Designing a nanobody against bacterial MIF

The target is a bacterial macrophage migration inhibitory factor (MIF): MPIANCFIKDKHVSQQELQELTERWAEQVNVDIKDICLTFIPNCMQGGQQYDVLVNLYLPSLWDQDNIKQIQKSLLNILKGFFGTEASEIFIMTSIIRSGHVVEDGEIVEW

The starting nanobody, numbered sequentially like the target rather than by an antibody scheme, is: EVQLVESGGGVVQPGGSLRLSCVASRILVSEHVMAWYRQTPGNQRDWLATIFPEDFTNYADSVKGRFTVSRDNAKNTVYLQMNSLRPEDTALYYCRDLYDDYWGQGTLVTVSS

A model of the two together, with the target as the first chain:
Amino acid sequence: MPIANCFIKDKHVSQQELQELTERWAEQVNVDIKDICLTFIPNCMQGGQQYDVLVNLYLPSLWDQDNIKQIQKSLLNILKGFFGTEASEIFIMTSIIRSGHVVEDGEIVEW
Amino acid sequence: EVQLVESGGGVVQPGGSLRLSCVASRILVSEHVMAWYRQTPGNQRDWLATIFPEDFTNYADSVKGRFTVSRDNAKNTVYLQMNSLRPEDTALYYCRDLYDDYWGQGTLVTVSS
């Protein structure tokens, strides 16, 4: 259940490219493609500090600290390579989601 | 430590083609995210193209349609095929391993009459 919402300042991305990129991330973090979601929200205006990509990453509380670090670094490298931008232009903020705080397929998901 | 060695640069006339090579050691190019960059004097290195494992690729708008990145896993080599070259393509071209963040030494391409 890694869910990443990526706010993209100024880049065009096709659905096919997004699907391919998500598959590369899923493989790197050893997650089934059906259990991962990468959303690109394009054409974002930013005030204050500027980022080419700003990310809200959501992970279930099942993941330990080392896995969280790996998932964050993997996402950083995938975005860096895809957009041709440097790590300093990418910001990733991770939120941990408690058991019972997800609804999927009409059901409250617990773990 | 990772070593990346670029080659294939040279002098070419406008409209010409070149193929650059990047031979890697101590990593498998098949398992890494590899990229090409170029740099003109006084400027930052500009990203050109990336090749992911499974041969997914992406390109900067300035070279899309003219440049193609590829790899040969048996030779542990990444290529940049450059077609329809223009004088503004004159630069030092670098290969980069994005996974470990290593750079090659660069190979010079000059597009001139």

All structures and binding outcomes here are computed predictions, not measurements.

Could Phe52Met weaken the predicted interaction with the target? The binder's Phe52, in CDR2, packs against the target's Leu21, Arg24, Ile78, Gly81 and Phe82.

Result: Yes, it is predicted to weaken it greatly, and no reliable bound arrangement emerges. Methionine is hydrophobic too, but a flexible chain probably cannot replace a broad, flat ring that meets five residues at once.

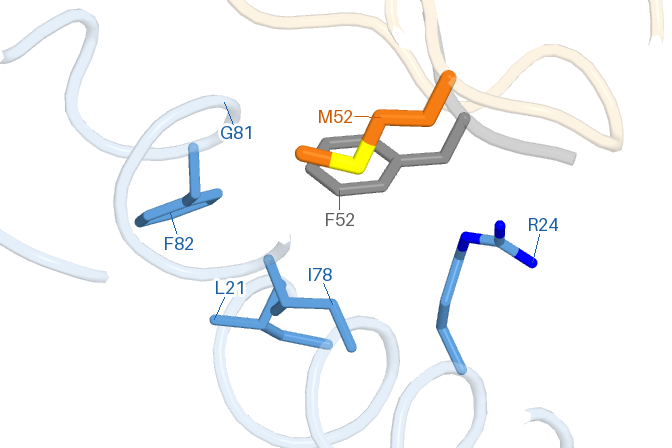
Phe52Met, with the old side chain in gray, the new one in orange, and the target's Leu21, Arg24, Ile78, Gly81 and Phe82 in blue. In every panel, a dashed line is a polar contact in that particular model; the text goes by what most predictions agree on, which may be fewer bonds.

Would a design with Phe52Val and Phe56Tyr be predicted to bind less well than the starting design? Beside the binder's Phe52, its CDR2 neighbor Phe56 lies against the target's Glu20, Leu21, Arg24 and Phe82.

Result: Yes, far less well by prediction, with no convincing placement on the target. Valine removes much of one hydrophobic contact surface while tyrosine adds a polar hydroxyl to the other. This design alone cannot divide the blame.

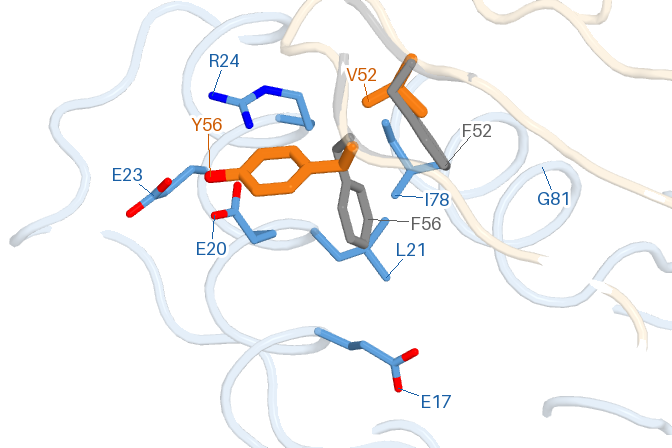
Phe52Val and Phe56Tyr laid onto the earlier design's pose, near the target's Glu17, Glu20, Leu21, Arg24 and Ile78.

Should Phe56Trp with Tyr99Asp be considered a downgrade? The binder's Phe56 covers the target's Leu21 and its neighbors, whereas Tyr99, in CDR3, only grazes the target's Asn77.

Result: Yes, a predicted downgrade. Trp56 hydrogen bonds to the target's Glu20 and rests on Glu17, Glu20, Arg24 and Phe82, but no longer on Leu21. Asp99 makes no lasting contact, and the binder's Phe52 loses the target's Ile78. The larger ring may disturb the hydrophobic packing, although the added negative charge could also contribute.

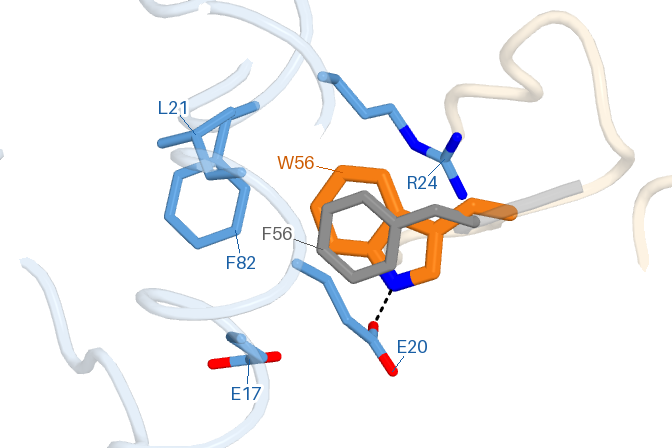
Phe56Trp with the target's Glu17, Glu20, Leu21, Arg24 and Phe82.

In which direction does Phe56Tyr alone push predicted binding? It adds a single hydroxyl to the binder ring that touches the target's Glu20, Leu21, Arg24 and Phe82.

Result: Sharply downward in the prediction, leaving no dependable complex to inspect. The hydroxyl may crowd the site or be costly to strip of water. Even a conservative substitution can matter at a closely packed position.

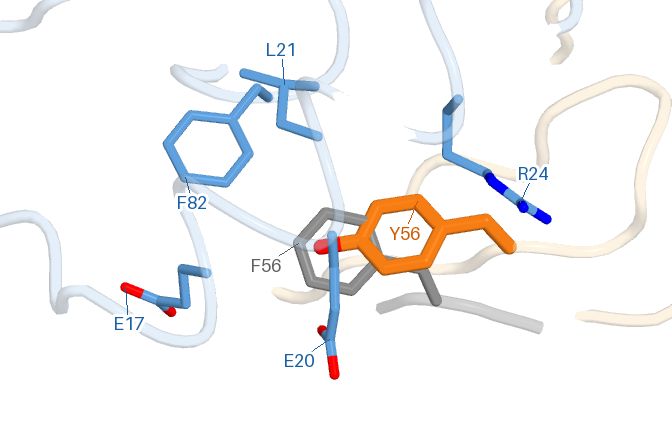
Phe56Tyr shown with the target's Glu17, Glu20, Leu21, Arg24 and Phe82.

Could Phe52Ala with Tyr99Asp give the binder a tighter modelled hold? These replace the ring that spans the target's Leu21, Ile78 and Phe82, and the CDR3 tyrosine that brushes the target's Asn77.

Result: No, the predicted hold is much looser, and the binder finds no clear position. Losing the ring is the likelier cause, since methionine at 52 is already very damaging by itself, but Asp99 is not tested separately.

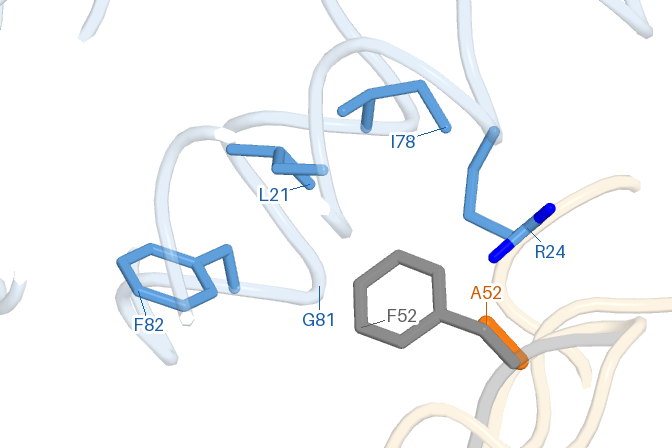
Phe52Ala laid onto the earlier design's pose, with the target's Leu21, Arg24, Ile78, Gly81 and Phe82.

Does Asn58Asp help, hurt or make no difference? The binder's Asn58, in CDR2, touches the target's Phe82 and hydrogen bonds to its backbone.

Result: It hurts predicted binding badly, and no trustworthy pose remains. Aspartate has nearly the same shape as asparagine but cannot donate a side-chain hydrogen bond. It also brings a negative charge toward the target's Glu17, and either difference could explain the loss.

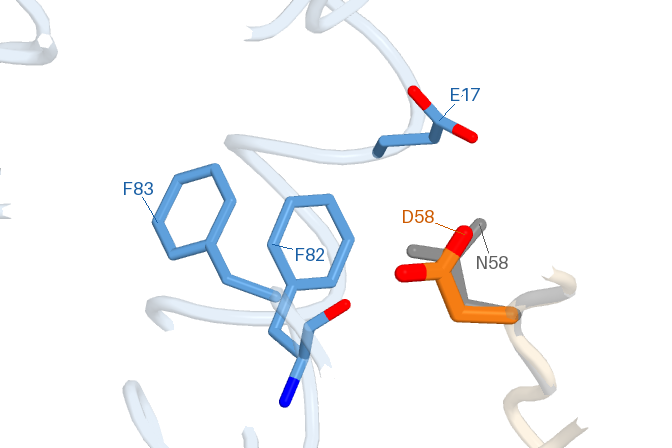
Asn58Asp laid onto the earlier design's pose, near the target's Glu17, Phe82 and Phe83.

Could Asn58Met weaken the computed interaction? Here an uncharged, hydrophobic chain replaces the binder amide that meets the target's Phe82.

Result: Yes, a large weakening is expected, again without a well-defined complex. Methionine avoids the negative charge but is no hydrogen bond donor either. Together, the two substitutions suggest that this position needs to donate to the target's backbone.

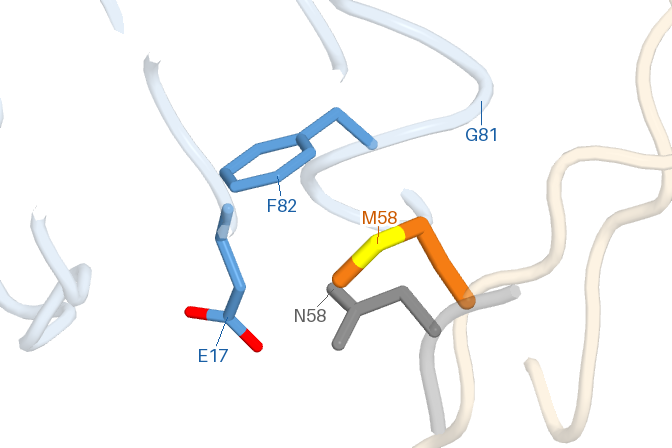
Asn58Met with the target's Glu17, Gly81 and Phe82.

Would the Arg96Gly design be expected to bind less well than the best design so far, still the starting one? The binder's Arg96, in CDR3, forms a salt bridge with the target's Glu86 while sitting near the like-charged Lys80.

Result: Yes, it is modelled to bind far less well, with no secure placement. The salt bridge probably outweighs any repulsion from the target's Lys80. Glycine may also loosen the base of the binder's loop.

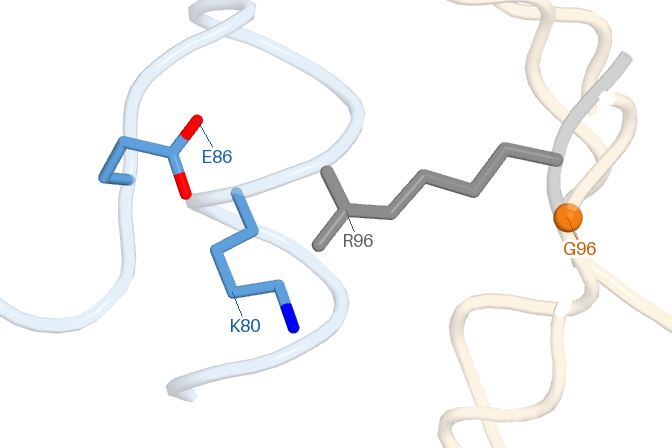
Arg96Gly with the target's Lys80 and Glu86.

Should Leu98Asn count as a downgrade? The binder's Leu98, in CDR3, makes only glancing contact with the target's Asn77, Lys80 and Gly81.

Result: Yes, a severe predicted downgrade, with no credible bound structure. Such light contacts do not explain so large a loss. Leucine may help shape the loop or shield the edge of the interface from water.

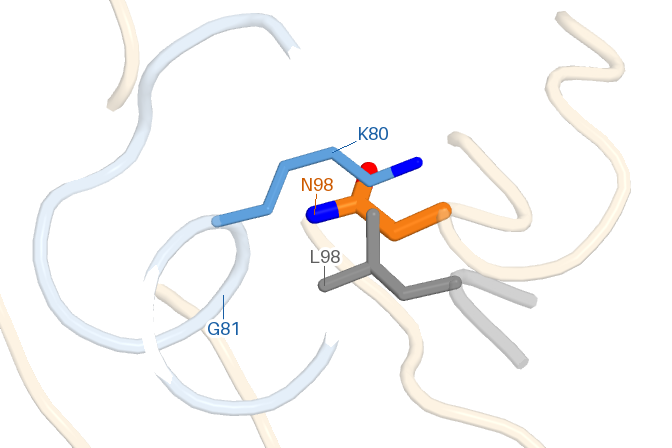
Leu98Asn with the target's Lys80 and Gly81.

Which way do Val33Gln and Phe56Tyr together push modelled binding? The binder's Val33, in CDR1, just reaches the target's Gln28 and Gly81, while Phe56 has its usual contacts with Glu20, Leu21, Arg24 and Phe82.

Result: Downward, in the prediction. Gln33 lies against the target's Asn77 and hydrogen bonds to its backbone. Tyr56 keeps three of its partners but loses the target's Leu21, as tryptophan does. The drop is smaller than with Phe56Tyr alone, so the longer side chain at 33 may partly compensate.

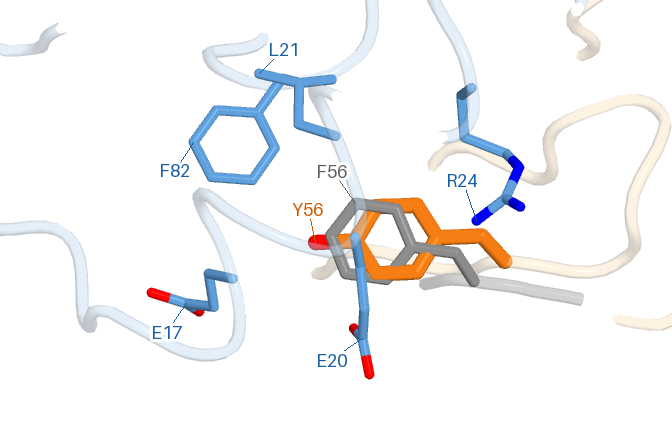
Phe56Tyr, one of the two substitutions, with the target's Glu17, Glu20, Leu21, Arg24 and Phe82.

Could Leu28Thr with Tyr99Asn give the binder a tighter predicted hold? The binder's Leu28, in CDR1, has no consistent contact with the target, and Tyr99 only skims the target's Asn77.

Result: Yes, a tighter hold is predicted, and both substitutions are carried forward in the new best design so far. Thr28 remains off the target, while Asn99 lightly touches the target's Gln28 and Asn77. Elsewhere, the backbone of the binder's Pro53 gains a hydrogen bond to the target's Arg24. The binder may be settling slightly differently, but the direct contacts explain little and neither substitution can be credited alone.

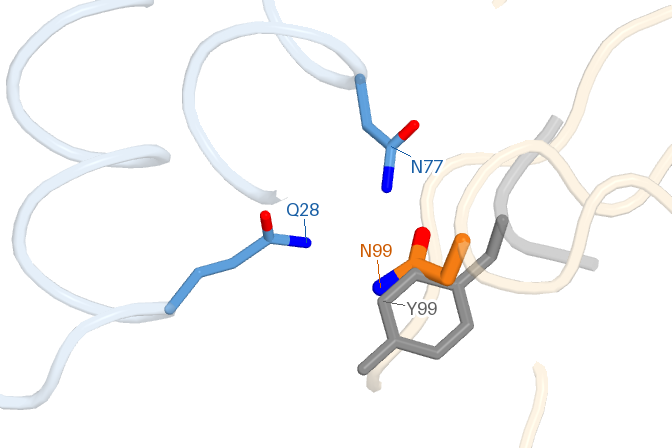
Tyr99Asn with the target's Gln28 and Asn77.

Is Asn58Arg helpful, harmful or neutral? In the best design so far, the binder's Asn58 still touches the target's Phe82 and bonds to its backbone.

Result: It helps predicted binding and is kept. Arg58 preserves both interactions with the target's Phe82 and adds a salt bridge to Glu17. Unlike aspartate or methionine, arginine can donate hydrogen bonds, and its length and positive charge let it reach an acidic partner too. A position that rejects two substitutions can still reward one that retains the likely essential chemistry.

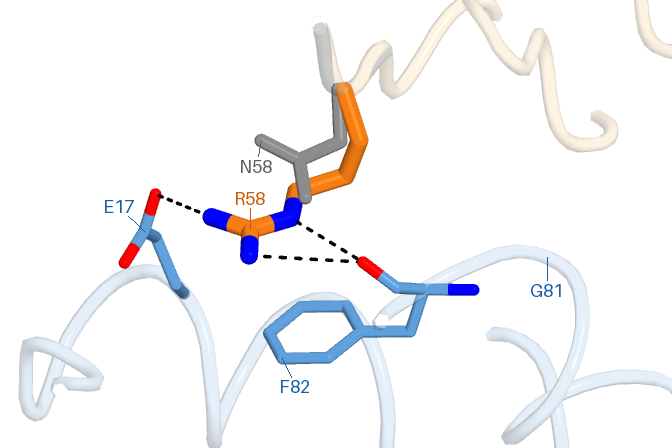
Asn58Arg with the target's Glu17, Gly81 and Phe82.

Could Val33Ile weaken the modelled interaction? In the design that now carries Arg58, the binder's Val33 makes only faint contact with the target's Ile78.

Result: Unlikely; it is predicted to strengthen it, and Ile33 joins the best design so far. The new side chain packs against the target's Asn77 and Ile78. Isoleucine keeps valine's branched shape and adds one carbon, apparently enough to close a small gap.

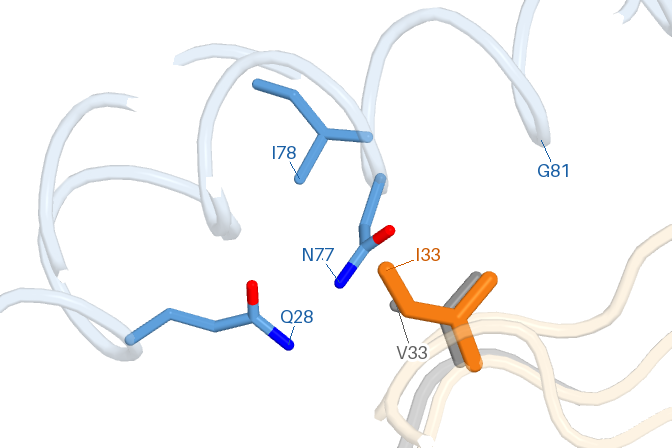
Val33Ile with the target's Gln28, Asn77, Ile78 and Gly81.

Would the Ile33Ala design be predicted to bind less well than the best design so far? It trims the binder side chain resting on the target's Asn77 and Ile78 to a methyl group.

Result: Yes, much less well by prediction. Ala33 has no steady contact, and the binder's Phe52 loses the target's Leu21. A new hydrogen bond from the backbone of the binder's Leu98 to the target's Lys80 does not make up for this. Bulk at 33 seems both to reach the target and to help seat Phe52.

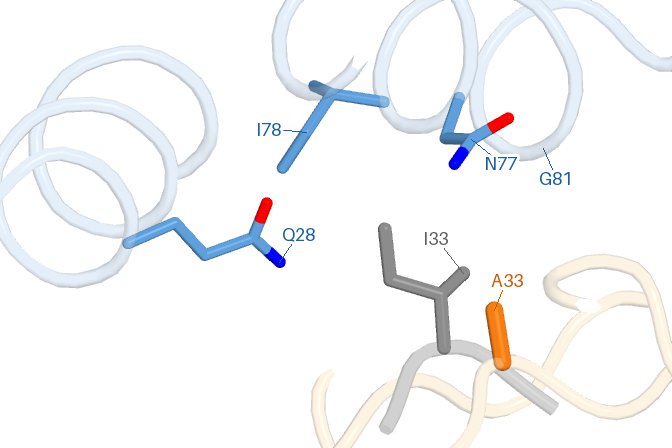
Ile33Ala with the target's Gln28, Asn77, Ile78 and Gly81.

Should Pro53Tyr be considered a downgrade from the Ile33 design? The binder's Pro53, in CDR2, meets the target through a backbone hydrogen bond to Arg24.

Result: No, it is predicted to be essentially a lateral move, and proline stays. Tyr53 retains that bond, lies against the target's Arg24 and Gln28, and hydrogen bonds to Gln28. The backbones of the binder's Glu54 and Leu98 gain bonds to the target's Arg24 and Lys80, respectively, but Phe52 stops packing against Arg24. That loss, or the loss of proline's rigidity, may cancel the gains. More contacts need not mean better predicted binding.

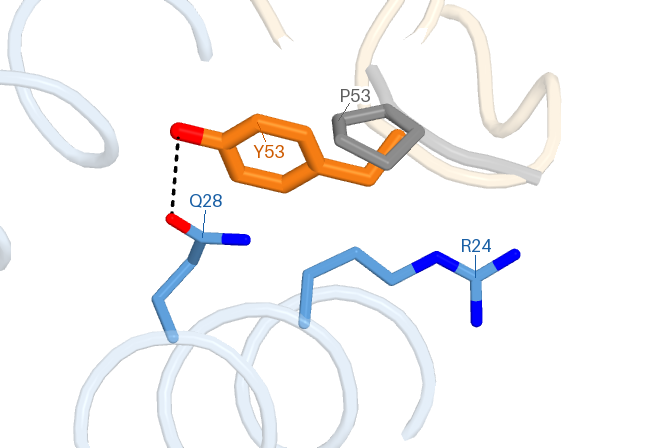
Pro53Tyr with the target's Arg24 and Gln28.

In which direction does Thr50Ile push computed binding? The binder's Thr50, in CDR2, sits against the target's Gly81 and hydrogen bonds to its backbone.

Result: Steeply downward in the prediction, with no reliable docked structure. Isoleucine lacks threonine's hydroxyl and is larger, so it probably removes the hydrogen bond and crowds a close approach to the target's backbone.

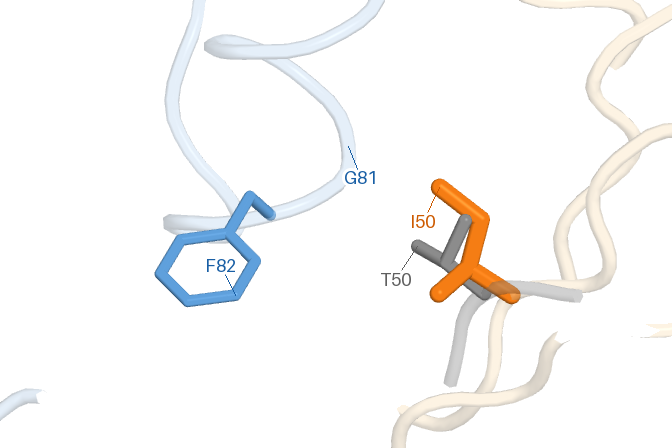
Thr50Ile with the target's Gly81 and Phe82.

The best design overall carries Leu28Thr, Val33Ile, Asn58Arg and Tyr99Asn. It is predicted to bind far better than the starting nanobody, with a confidently modelled interface.

Its sequence is: EVQLVESGGGVVQPGGSLRLSCVASRITVSEHIMAWYRQTPGNQRDWLATIFPEDFTRYADSVKGRFTVSRDNAKNTVYLQMNSLRPEDTALYYCRDLNDDYWGQGTLVTVSS

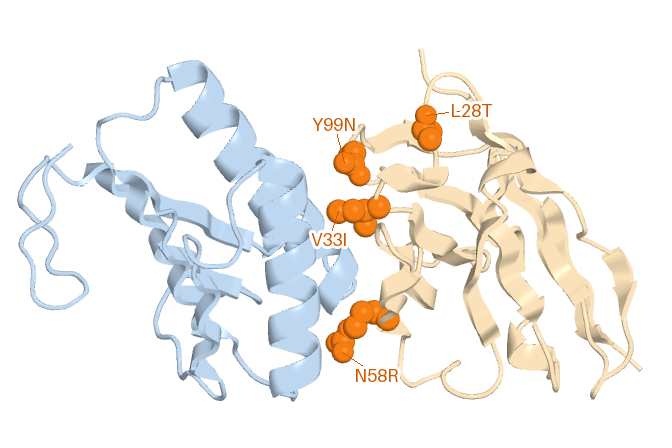
The whole final complex, with the target in pale blue, the binder in pale orange and the side chains that differ from the start as orange spheres.

The predictions favor a binder that covers the target's helical patch around Leu21, Arg24, Ile78, Gly81 and Phe82 with phenylalanines at 52 and 56, supported by isoleucine at 33 against the target's Asn77 and Ile78. Around this core, they favor a small hydrogen bonding threonine at 50 for the backbone of the target's Gly81, and a donor at 58 for that of Phe82. Arginines at 58 and 96 pair with the target's Glu17 and Glu86, and leucine at 98 rests on its Lys80.

They disfavor giving up the ring at 52, enlarging the ring at 56 or adding a hydroxyl to it, shrinking 33, and replacing Leu98 with asparagine. They also argue against removing the polar groups at 50 and 96 or putting an acidic or hydrophobic side chain at 58. The binder's position 53 accepts tyrosine without predicted benefit, while Thr28 and Asn99 are supported only as a pair.